The target is Methyltransferase-like 26 from Xenopus tropicalis.

Target sequence: MLVAAAADRNKGPILEVLQQYVDPAAPKVRALEVASGTGQHCAHFAQALPNLHLVPSELDPHSRQSISAYISHWSLSNVEQPRTLDSSKSWETWGFSPNSLHLIICINMIHITEPSCTQGLFKGAGHLLMPGGVLFTYGPYSVNGILTPQSNVDFNISLKRRNPAWGIWDTSDLQNLATTCGMSLERMVDMPANNKCLIFRKK

Starting nanobody, numbered sequentially along the chain: EVQLVESGGGLVQPGRSLTLSCAASGFTVSDYTMGWYRQAPGKQRELVAAIDSLGTYYADSVKGRFTISRDNAKNSIYLQMNSLRPEDTALYYCAAGYNDGTPGYWGQGTQVTVSS

Computed backbone of the complex, before any changes:
Amino acid sequence: MLVAAAADRNKGPILEVLQQYVDPAAPKVRALEVASGTGQHCAHFAQALPNLHLVPSELDPHSRQSISAYISHWSLSNVEQPRTLDSSKSWETWGFSPNSLHLIICINMIHITEPSCTQGLFKGAGHLLMPGGVLFTYGPYSVNGILTPQSNVDFNISLKRRNPAWGIWDTSDLQNLATTCGMSLERMVDMPANNKCLIFRKK
Amino acid sequence: EVQLVESGGGLVQPGRSLTLSCAASGFTVSDYTMGWYRQAPGKQRELVAAIDSLGTYYADSVKGRFTISRDNAKNSIYLQMNSLRPEDTALYYCAAGYNDGTPGYWGQGTQVTVSS
């Protein structure tokens, strides 16, 4: 089982927001997690939310092995084995039916990936979410062209030095992308460590 | 100019305590994930403890013995190391990390040696 220290610190605060979008009275809430990383988030969410049926995914095979180890270690019956998923590829390849998911979760991917991955995430969410379903994202974002604080400015510079295609997205650009995919930005939640949750709703 | 300056290292007997300090300049520690790393001879550098506004993290090998803290007024972080063991012997580094957990800035390190 791999451990990312950042995931250990942020899983609780993220759950506090995420749980607002998992109706406890629903018999089953179906969710896909894109870029599940080590598996710490999906394990934490699944333990806290018994009616959440979660499909984790990762492109990296070592990460998928870590996710499977978390499932086995905690005997998680509401988490499927991780899928191989590249969000830059057509959503038809992801293994889900249109309008079949209540929730899609994406934590800390958007700023550290090529734009085609983000475009594919939103396009896939637009097709795979049922009407009224939610795309839930977490990470750093700029707002109305303004990136704050200085540490996020420095982070964005370091991201672009590592890969010129990476970088922190502006909320207006994500709203525009969401609109082309049949979704709208419903809520922006300020989070500790200069991050935000962005909640996009499918019409 | 960004600087991280560690102090407080030294030679101590097993079971004793030390406090490491890291003074930062050129940036605000509360805006970063601050961390202590250590590197023993012949081993890879490992994360020991981290702190940000989300909370703290400790490696399993130090849980219950080490405490990371932050003083925003002094723009500094500390590592209280209790019940020191010979396996804690290492060069200890202060680091300022980004939101993805990668260190952006490193100090020069301070040596901790735990020996009879």
């Amino acid at each position: 089982m791999l451990v990312a220290a950042a995931a250990d610190r942020n899983k609780g605060p993220i759950l506090e927001v995420l749980q607002q979008y998992v109706d406890p009275a629903a018999p089953k809430v179906r969710a896909l997690e894109v870029a599940s990383g080590t598996g710490q988030h999906c394990a934490h969410f699944a333990q806290a939310l018994p009616n959440l049926h979660l499909v984790p995914s990762e492109l990296d095979p070592h990460s998928r092995q870590s996710i499977s180890a978390y499932i086995s270690h905690w005997s998680l019956s509401n988490v499927e084995q991780p899928r191989t998923l590249d969000s830059s590829k057509s959503w038809e390849t992801w293994g889900f039916s249109p309008n079949s998911l209540h929730l899609i979760i994406c934590i800390n991917m958007i700023h550290i990936t090529e734009p085609s991955c983000t475009q594919g995430l939103f396009k896939g969410a637009g097709h795979l979410l049922m009407p009224g379903g939610v795309l839930f994202t977490y990470g750093p974002y700029s707002v109305n062209g303004i990136l704050t604080p200085q540490s996020n400015v420095d982070f964005n510079i370091s991201l672009k030095r590592r890969n010129p295609a990476w970088g922190i997205w502006d909320t207006s650009d994500l709203q525009n992308l969401a609109t082309t995919c049949g979704m709208s930005l419903e809520r922006m939640v300020d989070m500790p460590a200069n991050n935000k949750c962005l909640i996009f709703r499918k019409k | 100019e960004v600087q991280l300056v560690e102090s407080g290292g030294g030679l101590v007997q097993p079971g004793r305590s030390l406090t490491l300090s890291c003074a930062a300049s050129g940036f605000t520690v509360s805006d970063y994930t601050m961390g202590w790393y250590r590197q023993a001879p012949g081993k890879q550098r490992e994360l020991v403890a981290a702190i940000d506004s989300l909370g703290t993290y400790y490696a399993d090998s130090v849980k219950g013995r080490f405490t990371i803290s932050r003083d925003n007024a002094k723009n500094s972080i500390y590592l209280q190391m209790n019940s020191l063991r010979p396996e804690d012997t290492a060069l200890y580094y202060c680091a300022a990390g980004y939101n993805d957990g990668t260190p952006g800035y490193w100090g020069q390190g301070t040596q901790v040696t735990v020996s009879s």

All structures here are modeled, so every effect on binding is a prediction rather than a measurement.

The first mutant is Y98V, in the binder's CDR3, where Tyr98 lies against the target's Asp154, Phe155 and Ser158. Predicted affinity falls sharply, and the starting design remains the incumbent. The mutant has no reliable placement on the target, perhaps because valine, in this loop, cannot cover the surface that the ring reaches.

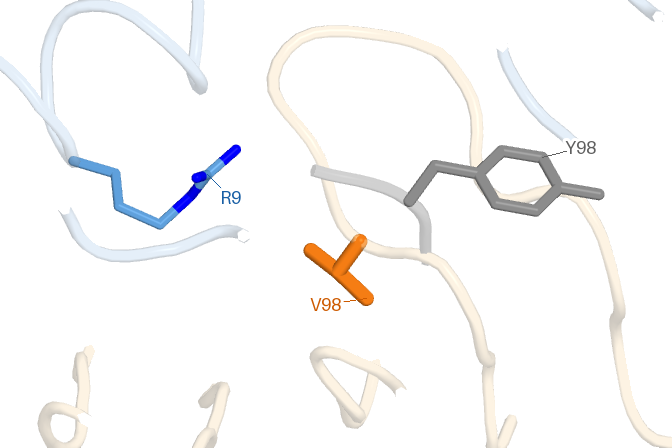
Y98V near target Arg9, with the old binder laid onto the new pose, the old side chain gray, the new one orange and target residues blue. Dashes in these pictures mark polar contacts in a single prediction; the text goes by what most predictions agree on, which may be fewer bonds.

D100W puts a large aromatic in place of CDR3's Asp100, which touches target Phe155. The mutant ranks lower than the incumbent and is dropped. Its binding mode is uncertain, so there is no sign that the tryptophan pairs with the phenylalanine ring.

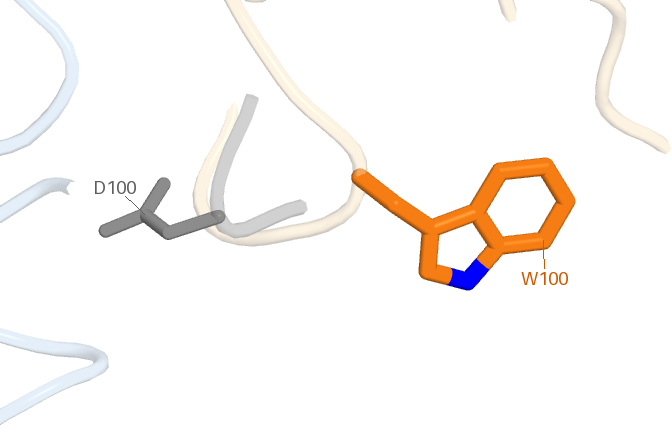
D100W, with the old binder laid onto the new pose and no target residue close enough to draw.

Binder Asn99 hydrogen-bonds to the target's Asn152 and Asn195 and rests against Phe155 and Asn195. With N99V, the nanobody is predicted to bind much more weakly. No convincing complex emerges; valine is similar in size but cannot replace the amide's hydrogen bonds, which may matter in this arrangement of the loop.

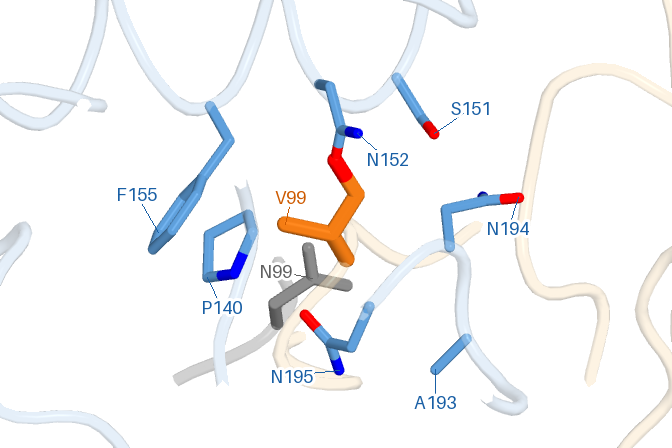
N99V among target Ser151, Asn152, Phe155 and Asn195.

The next mutant combines S53I, G55L and Y98I. In CDR2, Ser53 hydrogen-bonds to the backbone of target Ala193 and Gly55 grazes target Arg9, while Tyr98 covers the patch around target Phe155. The combination scores far below the incumbent. With no dependable pose and three simultaneous edits, the loss cannot be assigned to any one.

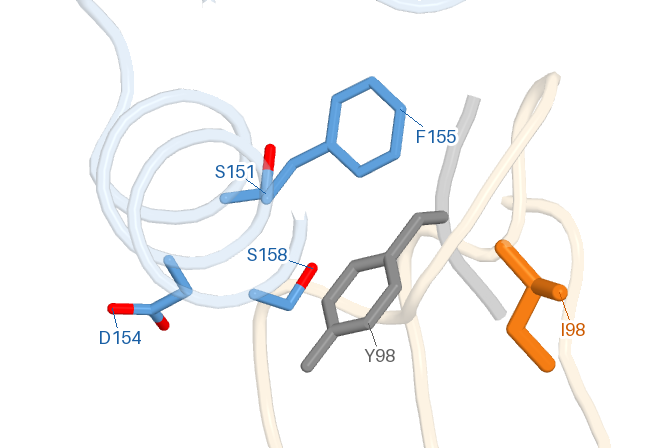
Y98I beside target Ser151, Asp154, Phe155 and Ser158.

Y98V, N99G and T102I change CDR3 together. Tyr98 and Asn99 both touch target Phe155, Asn99 bonds to target Asn152 and Asn195, and Thr102 only brushes target Arg162. Predicted affinity rises greatly, and this mutant becomes the incumbent.

The binder shifts on the target. Val98 now meets target Ser151 and Phe155, Ile102 also leans on Phe155, and Gly99 makes only glancing contacts. In CDR1, Asp31 and Tyr32 gain contact with target Gln150, and Tyr32 settles against Asp154. In CDR2, Asp52 loses its salt bridge to target Arg9 and Ser53 its bond to Ala193. Glycine may let the loop bend so that two aliphatic side chains reach Phe155. No edit earns the credit individually, but Y98V, harmful alone, evidently depends on its neighbors.

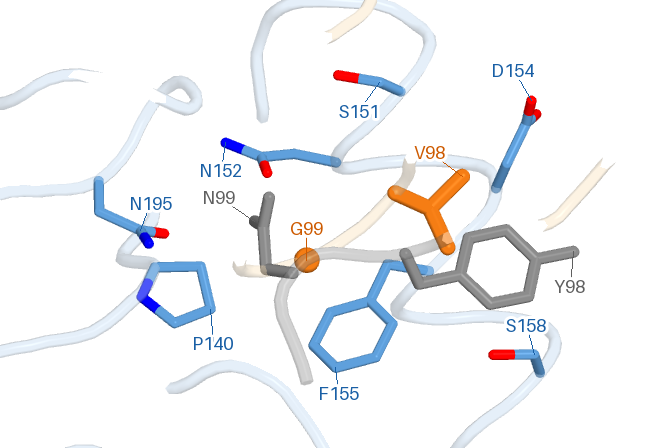
N99G and Y98V with target Ser151, Asn152, Asp154, Phe155 and Asn195.

G101Y adds a ring at binder Gly101, which lies just within reach of target Arg9 and Ala193. Predicted affinity is essentially unchanged, so glycine stays. The tyrosine makes fuller contact with both residues, but binder Asp31 loses a backbone hydrogen bond to target Asn194 and binder Leu54 leaves target Asp190. The gains and losses may cancel.

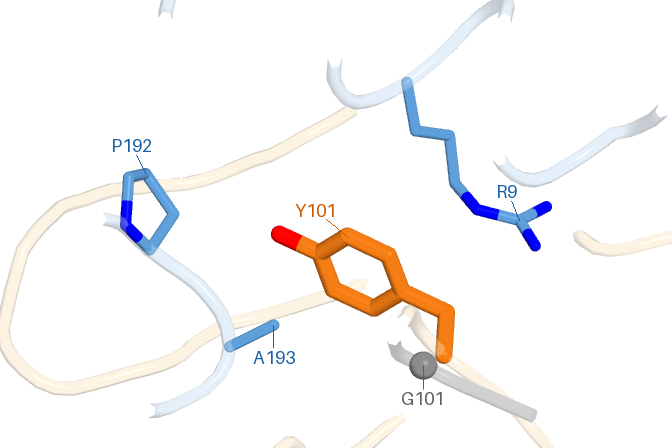
G101Y next to target Arg9, Pro192 and Ala193.

Y57A removes the CDR2 ring that sits against target Asp8 and Arg9. The edit is predicted to impair binding severely and is not kept. The mutant finds no well-defined position, suggesting that the broad tyrosine surface helps seat the binder on this helix.

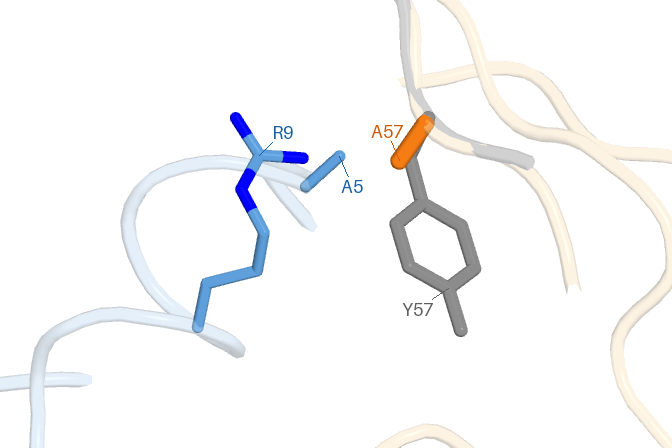
Y57A near target Ala5 and Arg9, with the old binder overlaid on the new pose.

Also in CDR2, L54Y replaces a leucine lying along the target strand at Asp190, Met191 and Pro192. This mutant is predicted to bind more tightly and takes over as the incumbent. Tyr54 keeps the Met191 and Pro192 contacts and reaches target Pro13 instead of Asp190. A flat ring probably suits these nonpolar side chains better than a branched one does.

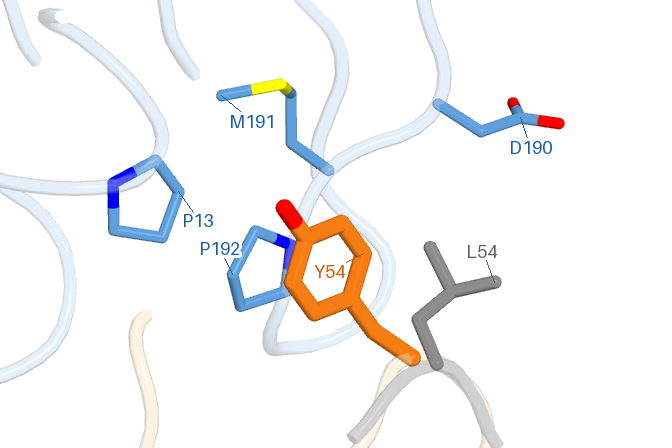
L54Y with target Pro13, Asp190, Met191 and Pro192.

T33L alters a CDR1 threonine that scarcely reaches target Arg9 and Ala193. The mutant ranks slightly higher, and the edit is carried forward. Leu33 fits against both residues, although binder Tyr54 loses touch with target Pro13. The longer nonpolar side chain likely fills space between the alanine and the arginine's aliphatic stem.

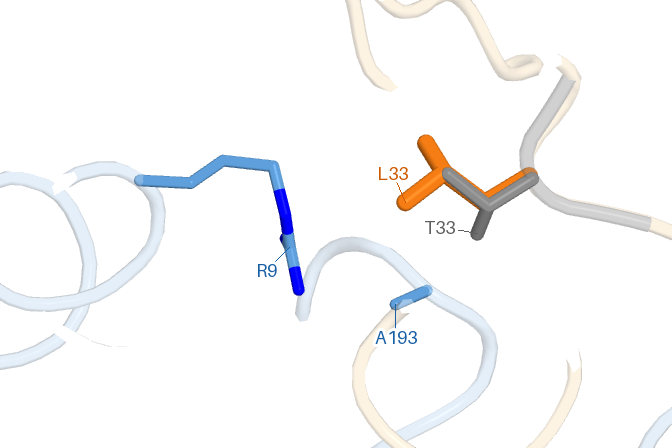
T33L beside target Arg9 and Ala193.

Y32Q, Y54V and Y105H replace a tyrosine in each CDR. Tyr32 lies over target Gln150, Ser151 and Asp154, Tyr54 covers target Met191 and Pro192, and both Tyr32 and Tyr105 hydrogen-bond to Asp154. Predicted affinity drops steeply, and the incumbent stands. The modeled complex is too uncertain to read. Weakening separate patches at once is a plausible cause, but each edit's share is unknown.

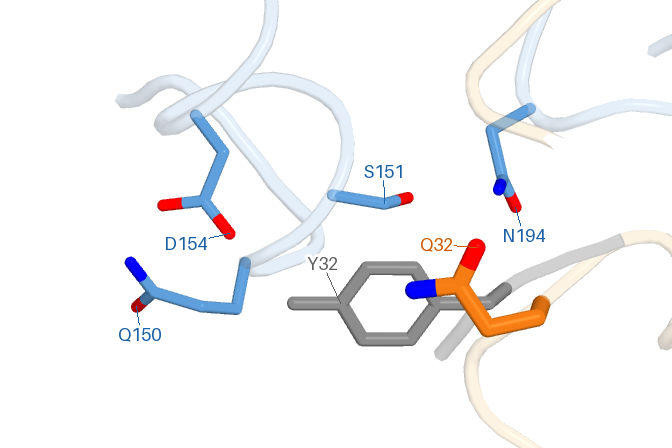
Y32Q among target Gln150, Ser151, Asp154 and Asn194.

D100H revisits binder Asp100, whose surroundings now differ from those at the start. It touches the target's Ala6 and Tyr138, forms a salt bridge and a backbone hydrogen bond with Arg9, and hydrogen-bonds to Asn10, Asn108, Tyr138 and Asn195. The mutant ranks far lower, and aspartate stays. No credible pose remains, presumably because a bulkier, mostly neutral imidazole cannot satisfy a polar pocket that fits a small carboxylate.

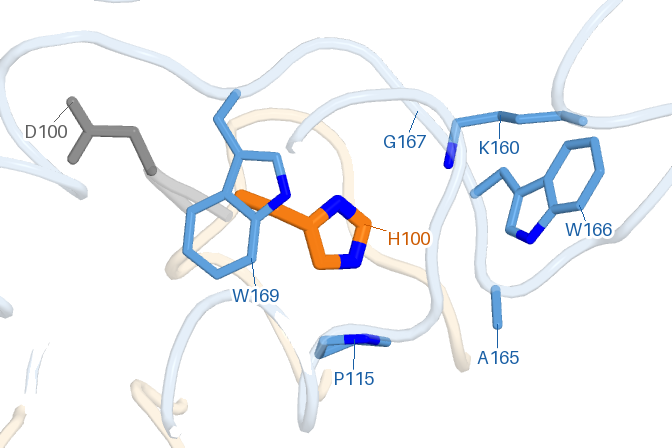
D100H, with the old binder laid onto the new pose, near target Pro115, Lys160, Trp166 and Trp169.

Y54K exchanges the binder ring on target Met191 and Pro192 for a flexible, positive side chain. It scores below the incumbent and is set aside. Lysine touches both residues and also target Asp190, though without a salt bridge. Elsewhere, binder Leu47 meets target Arg9, and binder Tyr32 sits less closely against Asp154. This patch seems to reward a ring more than a charge.

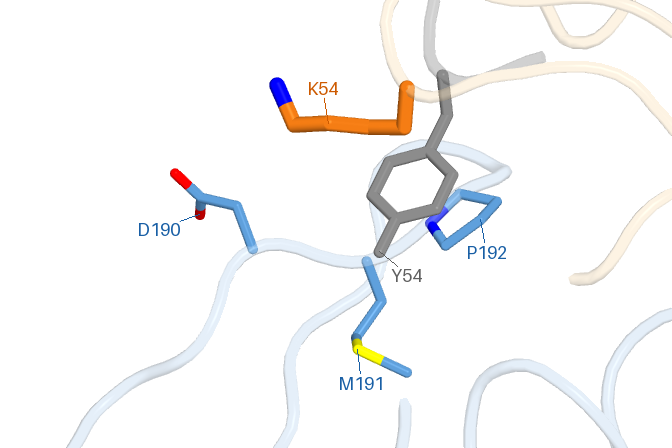
Y54K along target Asp190, Met191 and Pro192.

Y32R places a positive charge where the binder's tyrosine contacts target Gln150 and Ser151 and bonds to Asp154. Much weaker binding is predicted, so the tyrosine remains. The mutant cannot be placed with confidence. Although arginine could in principle pair with the aspartate, the ring's shape and hydroxyl probably fit this helix better.

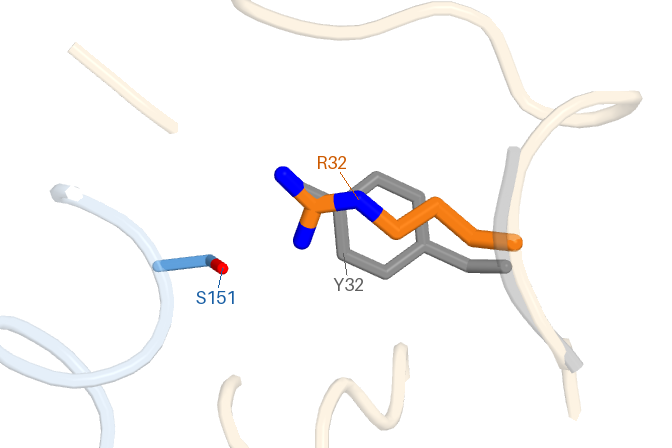
Y32R near target Ser151, with the old binder superimposed on the new pose.

L33W, D52V and Y54F come as a set. Binder Leu33 touches target Arg9 and Ala193, Asp52 now hydrogen-bonds to the Ala193 backbone, and Tyr54 rests on target Met191 and Pro192. Together the edits are predicted to impair binding greatly, and none is kept.

Trp33 hardly reaches Arg9, Val52 touches Pro192 and Ala193 without the hydrogen bond, and Phe54 spans Asp190 to Pro192. Binder Leu47 gains contact with Arg9 and Ser53 bonds to Ala193, but binder Asp31 leaves Gln150, Asp100 loses its salt bridge and Tyr105 its bond to Asp154. An oversized tryptophan or the missing aspartate could be responsible; this mutant does not separate the edits.

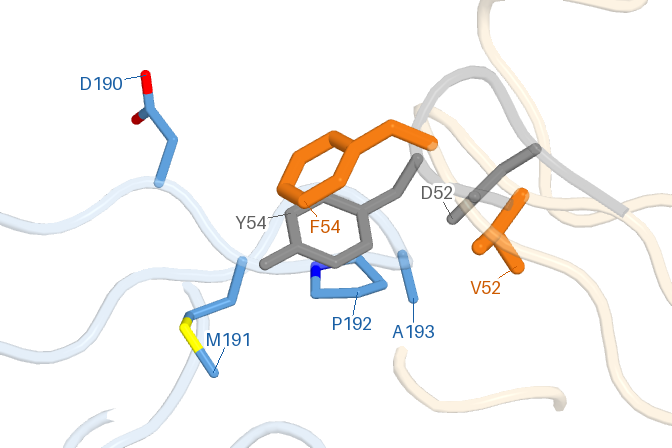
Y54F and D52V with target Asp190, Met191, Pro192 and Ala193.

Y105N shortens the CDR3 residue that hydrogen-bonds to target Asp154. Predicted affinity falls slightly, leaving the incumbent in place. Asn105 has no lasting contact with the target. Binder Leu33 loses target Ala193 and Asp100 its salt bridge, while binder Leu47 and Tyr54 gain Arg9 and Pro13, respectively. The small cost suggests that Tyr105 has a supporting role.

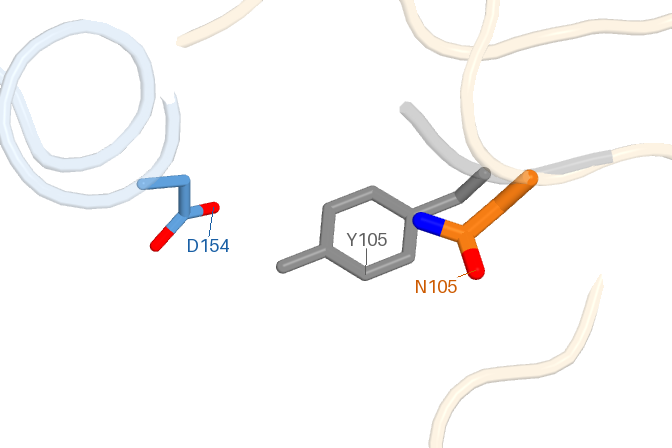
Y105N beside target Asp154.

L33F puts a ring at the binder position that touches target Arg9 and Ala193. The mutant ranks about level with the incumbent, which keeps its leucine. Phe33 contacts the same residues, binder Leu47 gains Arg9, and the Asp100 salt bridge is lost. Either nonpolar side chain appears able to fill this space.

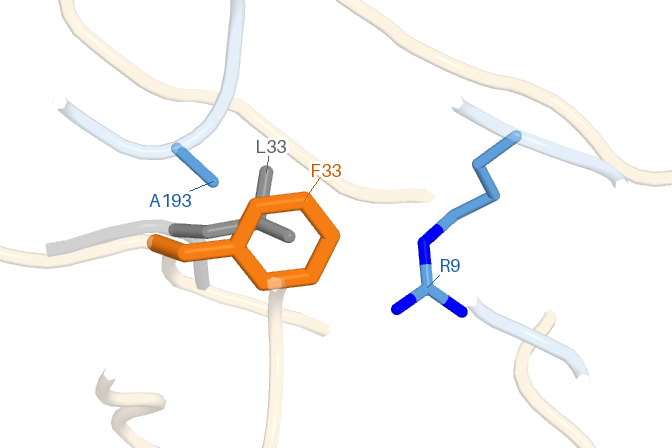
L33F next to target Arg9 and Ala193.

D52F replaces the CDR2 aspartate bonded to the backbone of target Ala193. The mutant scores far below the incumbent and is discarded. It has no trustworthy pose; phenylalanine cannot make that hydrogen bond and may also be too large for the site.

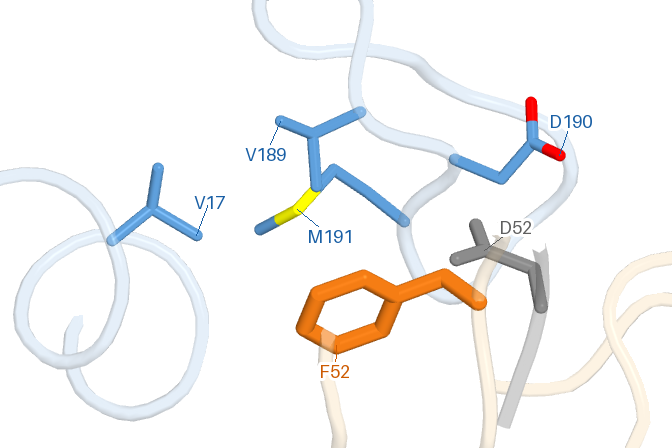
D52F, with the old binder laid onto the new pose, near target Val17, Val189, Asp190 and Met191.

The best design overall carries T33L, L54Y, Y98V, N99G and T102I. It is predicted to bind far more tightly than the starting nanobody, with a confidently modeled interface.

Final sequence: EVQLVESGGGLVQPGRSLTLSCAASGFTVSDYLMGWYRQAPGKQRELVAAIDSYGTYYADSVKGRFTISRDNAKNSIYLQMNSLRPEDTALYYCAAGVGDGIPGYWGQGTQVTVSS

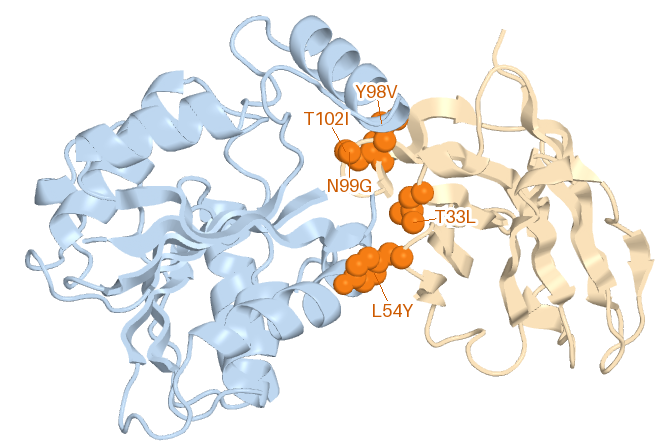
The whole final complex, with the target pale blue, the binder pale orange and the side chains that differ from the start as orange spheres.

The predictions favor a binder with a small acidic residue, Asp100, in the polar pocket formed by target Arg9, Asn10, Asn108, Tyr138 and Asn195. Its hydrogen bonds may count for more than its salt bridge, which disappears in L33F at no evident cost. Around it, Val98, Gly99 and Ile102 are favored as a set, with the two aliphatic side chains against target Phe155.

Binder tyrosines carry much of the remaining interface: Tyr32 on the target helix at Gln150 to Asp154, Tyr57 on Arg9, and Tyr54 on Met191 and Pro192, with a smaller contribution from Tyr105 at Asp154. Binder position 33 takes leucine or phenylalanine about equally well. Binder Asp52 supplies a short polar side chain for the target's Ala193 backbone, and binder Asp31 makes backbone hydrogen bonds to target Ser151 and Asn194.

The predictions disfavor rings at binder positions 52 and 100, positive side chains at 32 and 54 despite the nearby target aspartates, and trimming Tyr57 to alanine. They also caution against judging CDR3 edits only one at a time, since the valine at 98 that lowers predicted affinity alone belongs to the most favored loop.